At the centre of this binding site is a tryptophan, a broad, flat, largely apolar side chain at the end of a target helix, where the chain turns into an exposed loop. The target is a bacterial response regulator from the Terrabacteria group, with a receiver domain and a winged-helix DNA-binding domain; the sequence here may cover only one of its domains.

Target sequence: MDIPGRRARVNGVDVDLTKREFDLLAVLAEHKTAVLSRAQLLELVWGYDFAADTNVVDVFIGYLRRKLEAGGGPRLLHTVRGVGFVLRMQ

Starting binder, a 93-residue helical miniprotein: MTLEEFLEEFAREAEKLLENAGEQAASGSVSAALNFPQDKLEVYLDKLFELLRSRGASKEETREYARRFLAIFADFMRRLEEKLRRAAAAAAQ

Predicted starting complex, target first:
């Protein structure tokens, strides 16, 4: 992953992400192994400091996951029920 | 501008982007062709949250309008993807 160049690759293939999808991935990659809550992701990615009970994060996690897995790549985005989301290779 | 008027404007802009989608897709990649209109509409989410904040919207109002916005967004994305996949299939035949 190349954050300054805003480039993401899976299995050596470039993945085309929107600005928000890339920002979401970058935040998760910077905090790998940490499970980030919806409230944390809203603040870090969208700059919101209010209620975590919107489905904004869930929708964009879905778009991001689909694009990352489209080429048959590994499942990188994991949902931790009741807690949030994490980026890991397992 | 009211929250209702904002959603109506967003829906109209999404329809315009959908109409123009084939004109914007030069690469032939459906994934890449989706990103340009998606990027355009993602800006509206920022505007929605700015509007909600400036009006002092409650948590309940924020959740309601965000859900409605995302429903319109998801419908647009589904229709756009279908349109682009049909165009790619037609070009291959």
């Amino acid at each position: 992953m190349d954050i300054p160049g805003r480039r993401a690759r899976v299995n050596g293939v470039d993945v085309d992400l929107t600005k928000r999808e890339f920002d979401l991935l970058a935040v998760l990659a910077e905090h790998k192994t940490a499970v980030l809550s919806r409230a944390q992701l809203l603040e870090l990615v969208w700059g919101y400091d209010f209620a975590a009970d919107t489905n904004v994060v869930d929708v964009f996690i879905g778009y991001l996951r689909r694009k990352l897995e489209a080429g048959g790549g590994p499942r990188l985005l994991h949902t931790v029920r009741g807690v949030g989301f994490v980026l890991r290779m397992q | 501008m009211t929250l209702e008027e904002f959603l109506e404007e967003f829906a109209r802009e999404a329809e315009k982007l959908l109409e123009n989608a084939g004109e914007q897709a030069a690469s032939g990649s459906v994934s890449a062709a989706l990103n340009f209109p998606q990027d355009k509409l993602e800006v509206y989410l920022d505007k929605l949250f700015e509007l909600l904040r400036s009006r002092g919207a409650s948590k309940e109002e924020t959740r309601e309008y965000a859900r409605r916005f995302l429903a319109i967004f998801a419908d647009f994305m589904r229709r756009l993807e279908e349109k682009l996949r049909r165009a790619a299939a037609a070009a291959a035949q």

The tryptophan is W46 of the target. Around it lie the target's L42, V56, V59, F60 and Y63, which form a mostly apolar helical surface, and the loop from G47 to T54, which adds Y48 and F50. Polar and charged groups border this surface: D16, T18, R20, E21, R66 and K67. The binder covers the site with two helices. On helix 3, L45 and F49 face the apolar surface, while N35, Q38, D39, E42 and D46 meet the polar edge. On helix 4, A66, L70, F73 and M77 run along T54, V56, V59 and Y63. Every structure and every change in binding described here is computed by a model; none has been measured in a laboratory. Each variant is compared with the working design, meaning the best design so far.

The first variant combines F to W at position 49, L to Y at position 70 and F to L at position 73. It is predicted to bind far worse, and the starting design remains the working design. Before the change, F49 touches the target's Y48, F50 and V56, L70 fits against N55, V56 and V59, and F73 meets Y63. The model gives no dependable placement for the variant, so its new contacts cannot be read, and the loss cannot be assigned to any one of the three replacements.

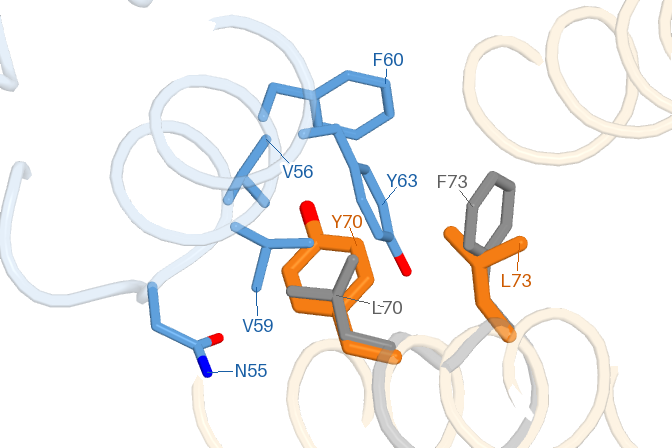
L70Y and F73L near the target's N55, V56, V59, F60 and Y63, with the old side chains gray, the new ones orange and the target blue, the variant being laid onto the earlier pose. Only one of the repeated predictions is pictured each time, with dashes for its possible hydrogen bonds; only those that persist from model to model count as bonds in the text.

The next variant has one replacement, R to A at position 67 on helix 4. Predicted affinity is essentially unchanged, and the replacement is not carried forward. R67 makes only a slight contact with the target's N55, and A67 makes no steady one, so there is probably little to lose. Small shifts occur elsewhere: F49 trades F50 for L42 and W46, T62 gains Y48, and Q38 loses its hydrogen bond to K67.

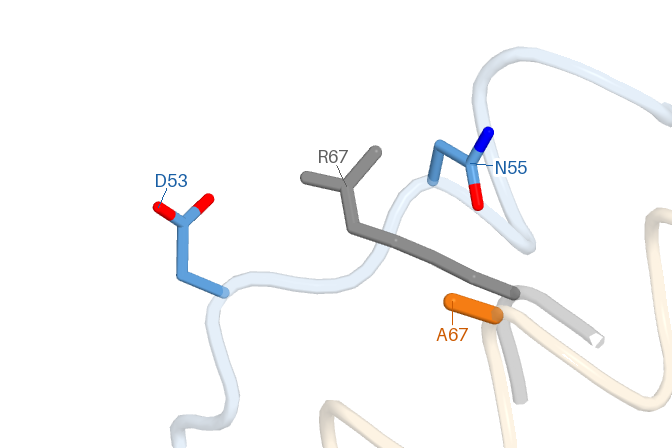
R67A beside the target's D53 and N55.

L to M at position 51 and A to L at position 66 are then made together. The modelled interaction gets stronger, and both replacements enter the working design. Position 51, on helix 3, has no steady target contact before or after. On helix 4, A66 touches only T54, whereas L66 reaches V56 as well. The larger apolar side chain plausibly helps, although the pair is not tested separately. N35 also gains L17, F49 exchanges F50 for W46, and L45 loses V56.

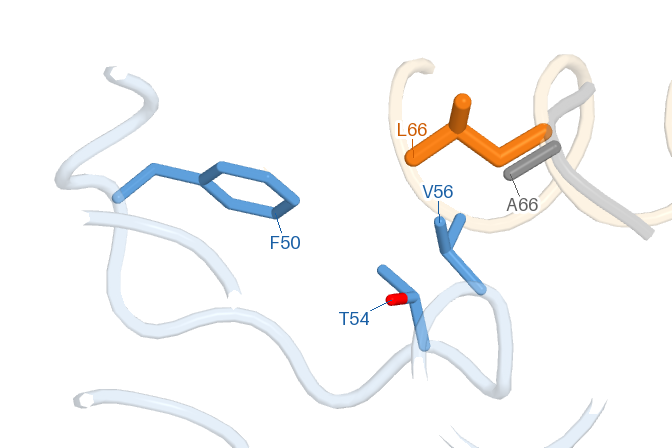
A66L against the target's F50, T54 and V56.

From this design, a variant takes Q to H at position 38, K to F at position 59 and L to V at position 66. It is expected to be a weaker binder, and the working design stays as it is. Q38 lies against T18 and hydrogen-bonds to E21 and K67; H38 keeps T18 and adds Y63 but loses both hydrogen bonds. F59 gains F50 while keeping A51, where K59 had only light contact with A51 and A52. V66 keeps T54 but loses V56, perhaps because valine is shorter. N35 also loses L17, and E42 no longer lies against T18. The three effects cannot be separated.

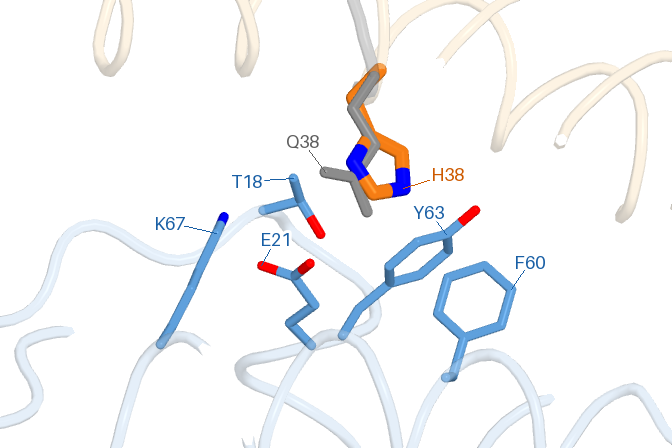
Q38H among the target's T18, E21, F60, Y63 and K67.

Another variant joins R to E at position 53, F to L at position 73 and A to Y at position 74. Predicted affinity decreases, and none of the three is kept. The R53 side chain hydrogen-bonds to the backbone of G47; E53 loses that bond and only grazes Y48. L73 touches F60 instead of Y63, and position 74 has only a faint contact with Y63 either way. N35 loses L17 as well. The lost hydrogen bond at position 53 may contribute, but the combination does not isolate it.

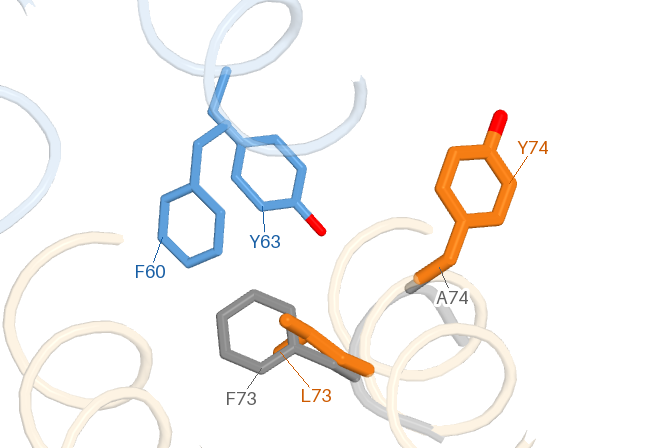
F73L and A74Y near the target's F60 and Y63.

M to D at position 77, near the end of the helix 4 contact surface, is tested alone. This variant is predicted to bind worse, and M77 stays. Both side chains touch the target's Y63, so the contact list alone does not show the cost at this position. A likely reason is that a short, charged aspartate suits an aromatic ring less well than a long, apolar methionine. Further away, N35 loses L17 and Q38 loses its hydrogen bonds to E21 and K67.

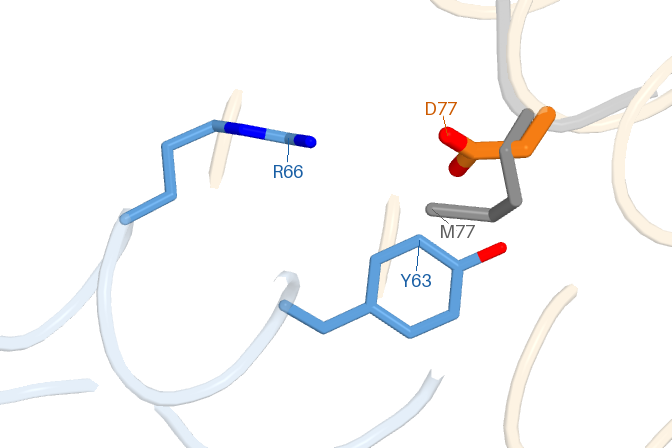
M77D beside the target's Y63 and R66.

The following variant changes D to S at position 39, S to E at position 54 and A to R at position 74. It is expected to be a stronger binder, and all three replacements are carried forward. D39 touches T18 and hydrogen-bonds to the backbone of K19; S39 gives up that bond and keeps only a light touch on T18. Position 54 has no steady target contact in either form. R74 lies against V59, where A74 had only brushed Y63. Its longer side chain may explain part of the gain, but the trio leaves the credit shared. N35 also gains D16, and K59 gains A51.

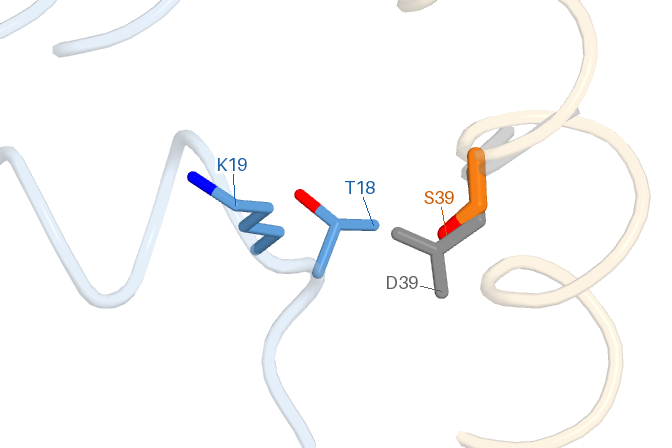
D39S near the target's T18 and K19.

Now Q becomes W at position 38 and E becomes T at position 42. The modelled interaction gets much weaker, and the working design is unchanged. W38 keeps the hydrogen bond to E21 and spreads over E21, V59, F60 and Y63, but it loses T18 and K67. T42 still touches F60 but loses the hydrogen bond to T18 and the contact with R20. N35 loses its contacts with D16 and T18. Added aromatic surface therefore does not compensate here, possibly because it comes at the expense of polar contacts along this edge. D46 lies closer along R20 and F73 gains V59, without rescuing the prediction.

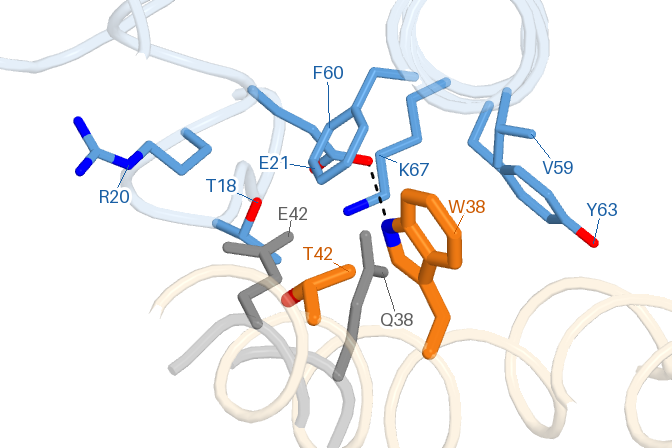
Q38W and E42T facing the target's T18, R20, E21, V59, F60, Y63 and K67.

S to N at position 39, F to E at position 49 and L to H at position 70 form the next variant. It is predicted to bind worse, and the working design holds. N39 touches T18 and hydrogen-bonds to the backbone of K19. F49 has been lying against L42, W46, Y48 and V56; E49 instead forms a salt bridge with R20 and a hydrogen bond to Y48. H70 hydrogen-bonds to Y48 and touches T54 and V56, but loses N55 and V59. The new polar contacts probably do not repay the loss of an apolar ring at position 49, although three changes are mixed here. Among the neighbours, R63 gains F50 and L66 gains Y48, while N35 loses T18 and E42 loses F60.

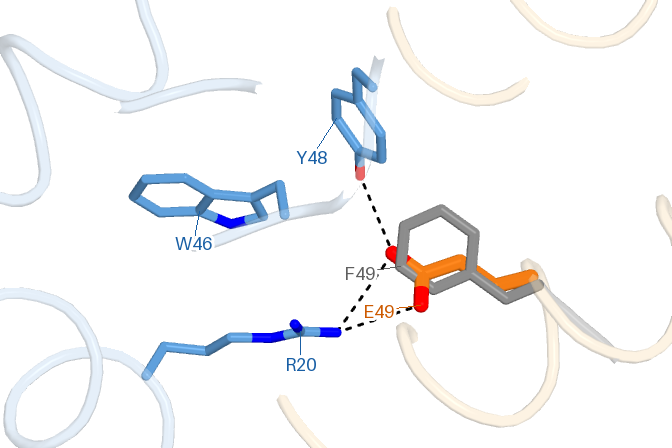
F49E near the target's R20, W46 and Y48, with the old binder laid onto the new pose.

A variant with A to N at position 57, L to A at position 66 and L to Q at position 70 follows. Predicted affinity falls sharply, and all three are set aside. A57, in the loop between the helices, only grazes F50, and N57 makes no steady contact. A66 loses V56 and keeps a faint touch on T54. Q70 keeps N55 and V59 but also loses V56. Less apolar cover over V56 is a reasonable explanation, even though L45 moves onto it, since F49 leaves it too. Q38 loses its hydrogen bond to K67, while N35 gains one to D16 and F73 gains V59.

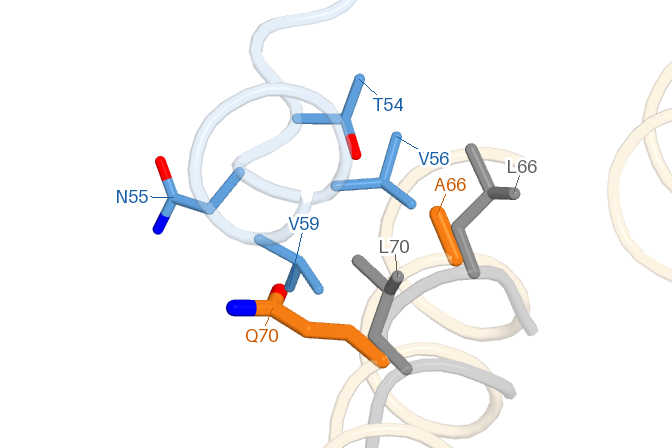
L66A and L70Q against the target's T54, N55, V56 and V59.

N to K at position 35, at the polar edge of helix 3, is tried by itself. The prediction barely moves, and N35 is retained. N35 hydrogen-bonds to the backbone of D16 and to K67, and touches D16 and T18. K35 gives up all of these and lies against L17. The contacts do not explain why so large a local change costs so little.

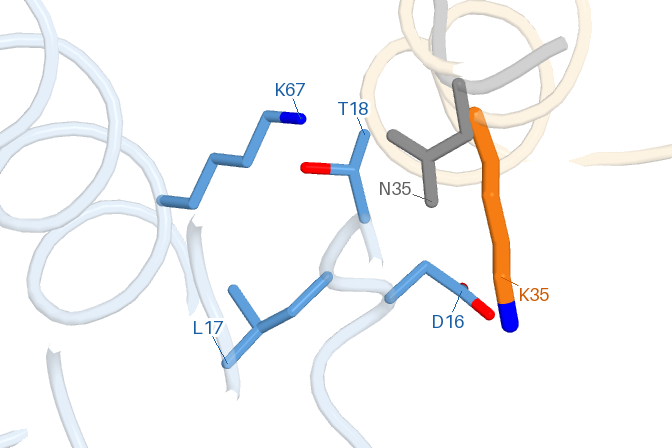
N35K among the target's D16, L17, T18 and K67.

The next variant has S to R at position 39, L to A at position 45 and F to Y at position 73. It is expected to be a much weaker binder and is not adopted. R39 touches T18 and hydrogen-bonds to the backbone of L17. Y73 keeps F60 and Y63 and adds V59. L45, however, lies against W46 and F60, and A45 makes no steady contact with either. That lost apolar contact is the likeliest cause visible, though it is not isolated. N35 also shifts its hydrogen bond from the backbone of D16 to that of L17 and loses T18.

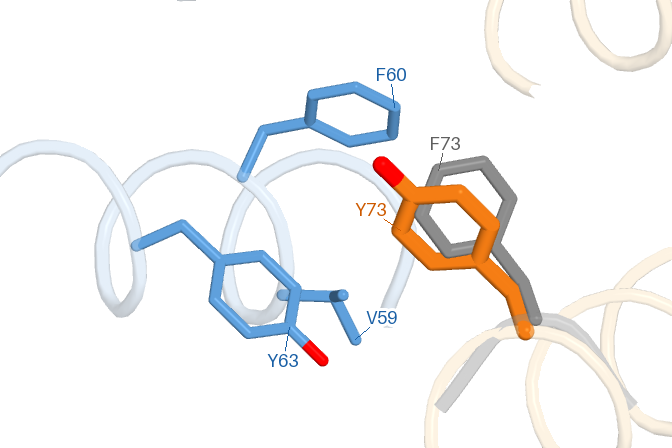
F73Y against the target's V59, F60 and Y63.

N to H at position 35, E to W at position 42 and T to A at position 62 are combined next. The variant is predicted to bind far worse, so the working design stands. H35 touches D16, L17 and T18 but has none of N35's hydrogen bonds. W42 covers T18, V59, F60 and Y63, yet loses the hydrogen bond to T18 and the contact with R20. A62 keeps T62's contact with F50. The bulk of W42 may disturb its surroundings, since F73 loses F60 and R74 loses V59, while D46 gains a hydrogen bond to W46.

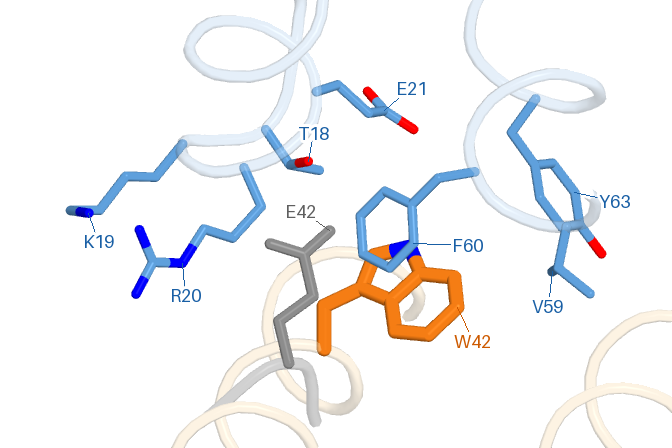
E42W among the target's T18, K19, R20, E21, V59, F60 and Y63.

Two leucines come next: E to L at position 42 and M to L at position 77. The modelled interaction weakens greatly, and neither replacement is kept. E42 hydrogen-bonds to T18 and touches R20 and F60, despite sitting near the like-charged E21; M77 touches Y63. The model does not settle on a reliable arrangement for the variant, so the new contacts are unknown. Leucine cannot replace the hydrogen bond of E42, which may matter, but M77L is present too.

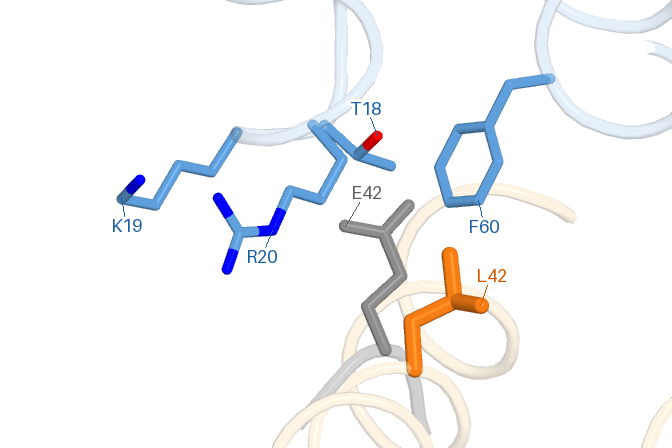
E42L near the target's T18, K19, R20 and F60.

A further variant combines S to D at position 39, L to V at position 45 and D to Y at position 46. It is predicted to bind worse, and the working design does not change. D39 regains the contact with T18 and the hydrogen bond to the backbone of K19. The binder's V45 keeps F60 but loses W46. D46 forms a salt bridge with R20; Y46 replaces it with a hydrogen bond, touches R20 and W46, and hydrogen-bonds to the backbone of the target's own V45. The lost charge pairing with R20 may count against it, but the shorter side chain at position 45 is an equally open possibility. K59 loses A51 and T62 loses F50.

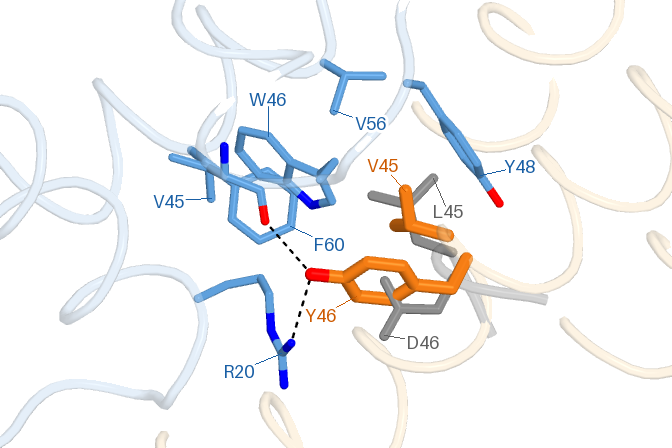
L45V and D46Y near the target's R20, V45, W46, Y48, V56 and F60.

Three conservative-looking changes follow: E to D at position 42, L to I at position 45 and F to M at position 49. Predicted affinity decreases, and all three are left out. D42 retains F60 but loses T18 and R20, perhaps because its side chain is shorter. I45 leaves W46 and F60 for V56, and its backbone hydrogen-bonds to Y48. M49 touches Y48 and F50 but loses L42, W46 and V56. R53 also loses its hydrogen bond to the backbone of G47, while R63 gains one to the backbone of D53. Which change costs most is unclear.

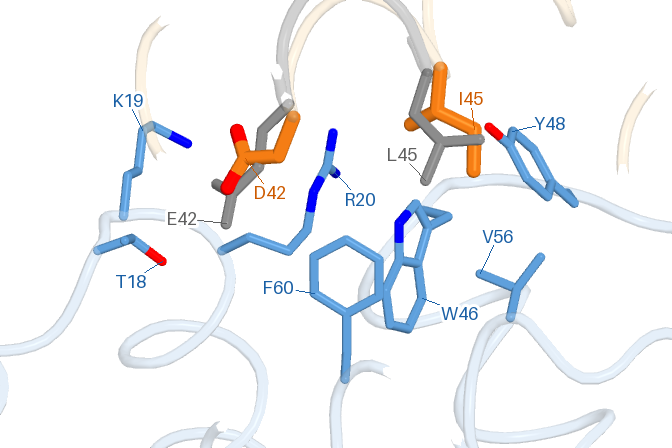
E42D and L45I facing the target's T18, K19, R20, W46, Y48, V56 and F60.

L to A at position 41, on helix 3, is a single replacement. The variant is expected to be a stronger binder, and A41 joins the working design. Neither L41 nor A41 makes a steady target contact, so any benefit must be indirect. S31 gains a hydrogen bond to the backbone of D16, while N35 moves its own to the backbone of L17 and loses its contacts with D16 and T18. These shifts do not clearly explain the improvement.

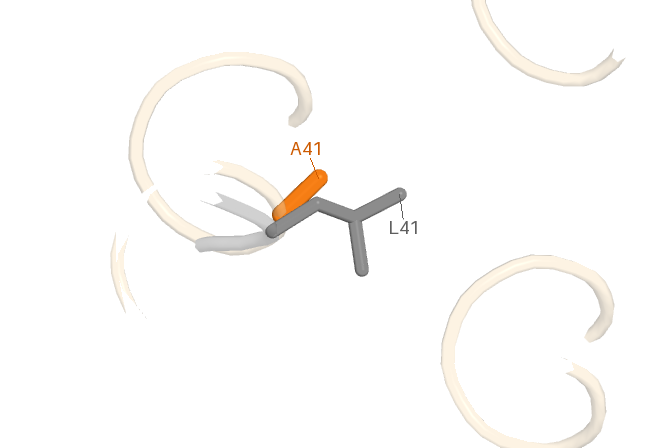
L41A on the binder, with no target residue close enough to be drawn.

This last variant is the best design overall. It combines D39S, L41A, L51M, S54E, A66L and A74R, and its predicted affinity is far higher than that of the starting design.

Final binder: MTLEEFLEEFAREAEKLLENAGEQAASGSVSAALNFPQSKAEVYLDKLFEMLRERGASKEETREYLRRFLAIFRDFMRRLEEKLRRAAAAAAQ

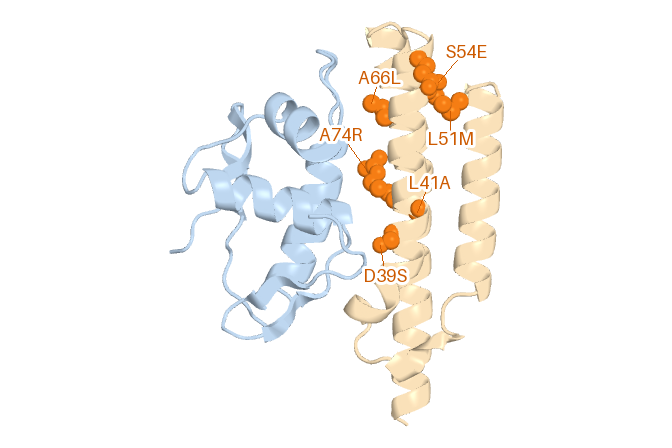
The whole final complex, with the target pale blue, the binder pale orange and the side chains that differ from the start shown as orange spheres.

Taken together, the predictions favor a binder that places an apolar ridge over the target's W46, V56, V59, F60 and Y63. L45 and F49 on helix 3, and L66, L70, F73 and M77 on helix 4, carry that ridge. Size and shape appear to matter as well as polarity: variants with smaller or reshaped side chains at position 45, or with tryptophan, methionine or glutamate at position 49, are all predicted to be weaker, though always alongside other changes. Leucine is the favored choice at position 66, and polar replacements at position 70 appear only in weaker variants. At position 77, the single test speaks directly against aspartate.

The polar rim calls for different chemistry. The predictions favor E42, which reaches T18 and R20, and Q38, which hydrogen-bonds to E21 and K67; large aromatic replacements at either position occur only in much weaker combinations. D46 pairs with R20, and R53 reaches the backbone of G47, so keeping an acid at the first and a base at the second is sensible, if not proven by isolated tests. Position 35 tolerates lysine and position 67 tolerates alanine, so neither original side chain seems essential. Serine at position 39 belongs to the best design even though it makes fewer contacts than aspartate, and alanine at position 41 helps without touching the target. More contacts, then, do not by themselves mean stronger predicted binding. What the predictions most consistently disfavor is trimming or adding charge to the apolar ridge, or trading the polar rim for aromatic bulk.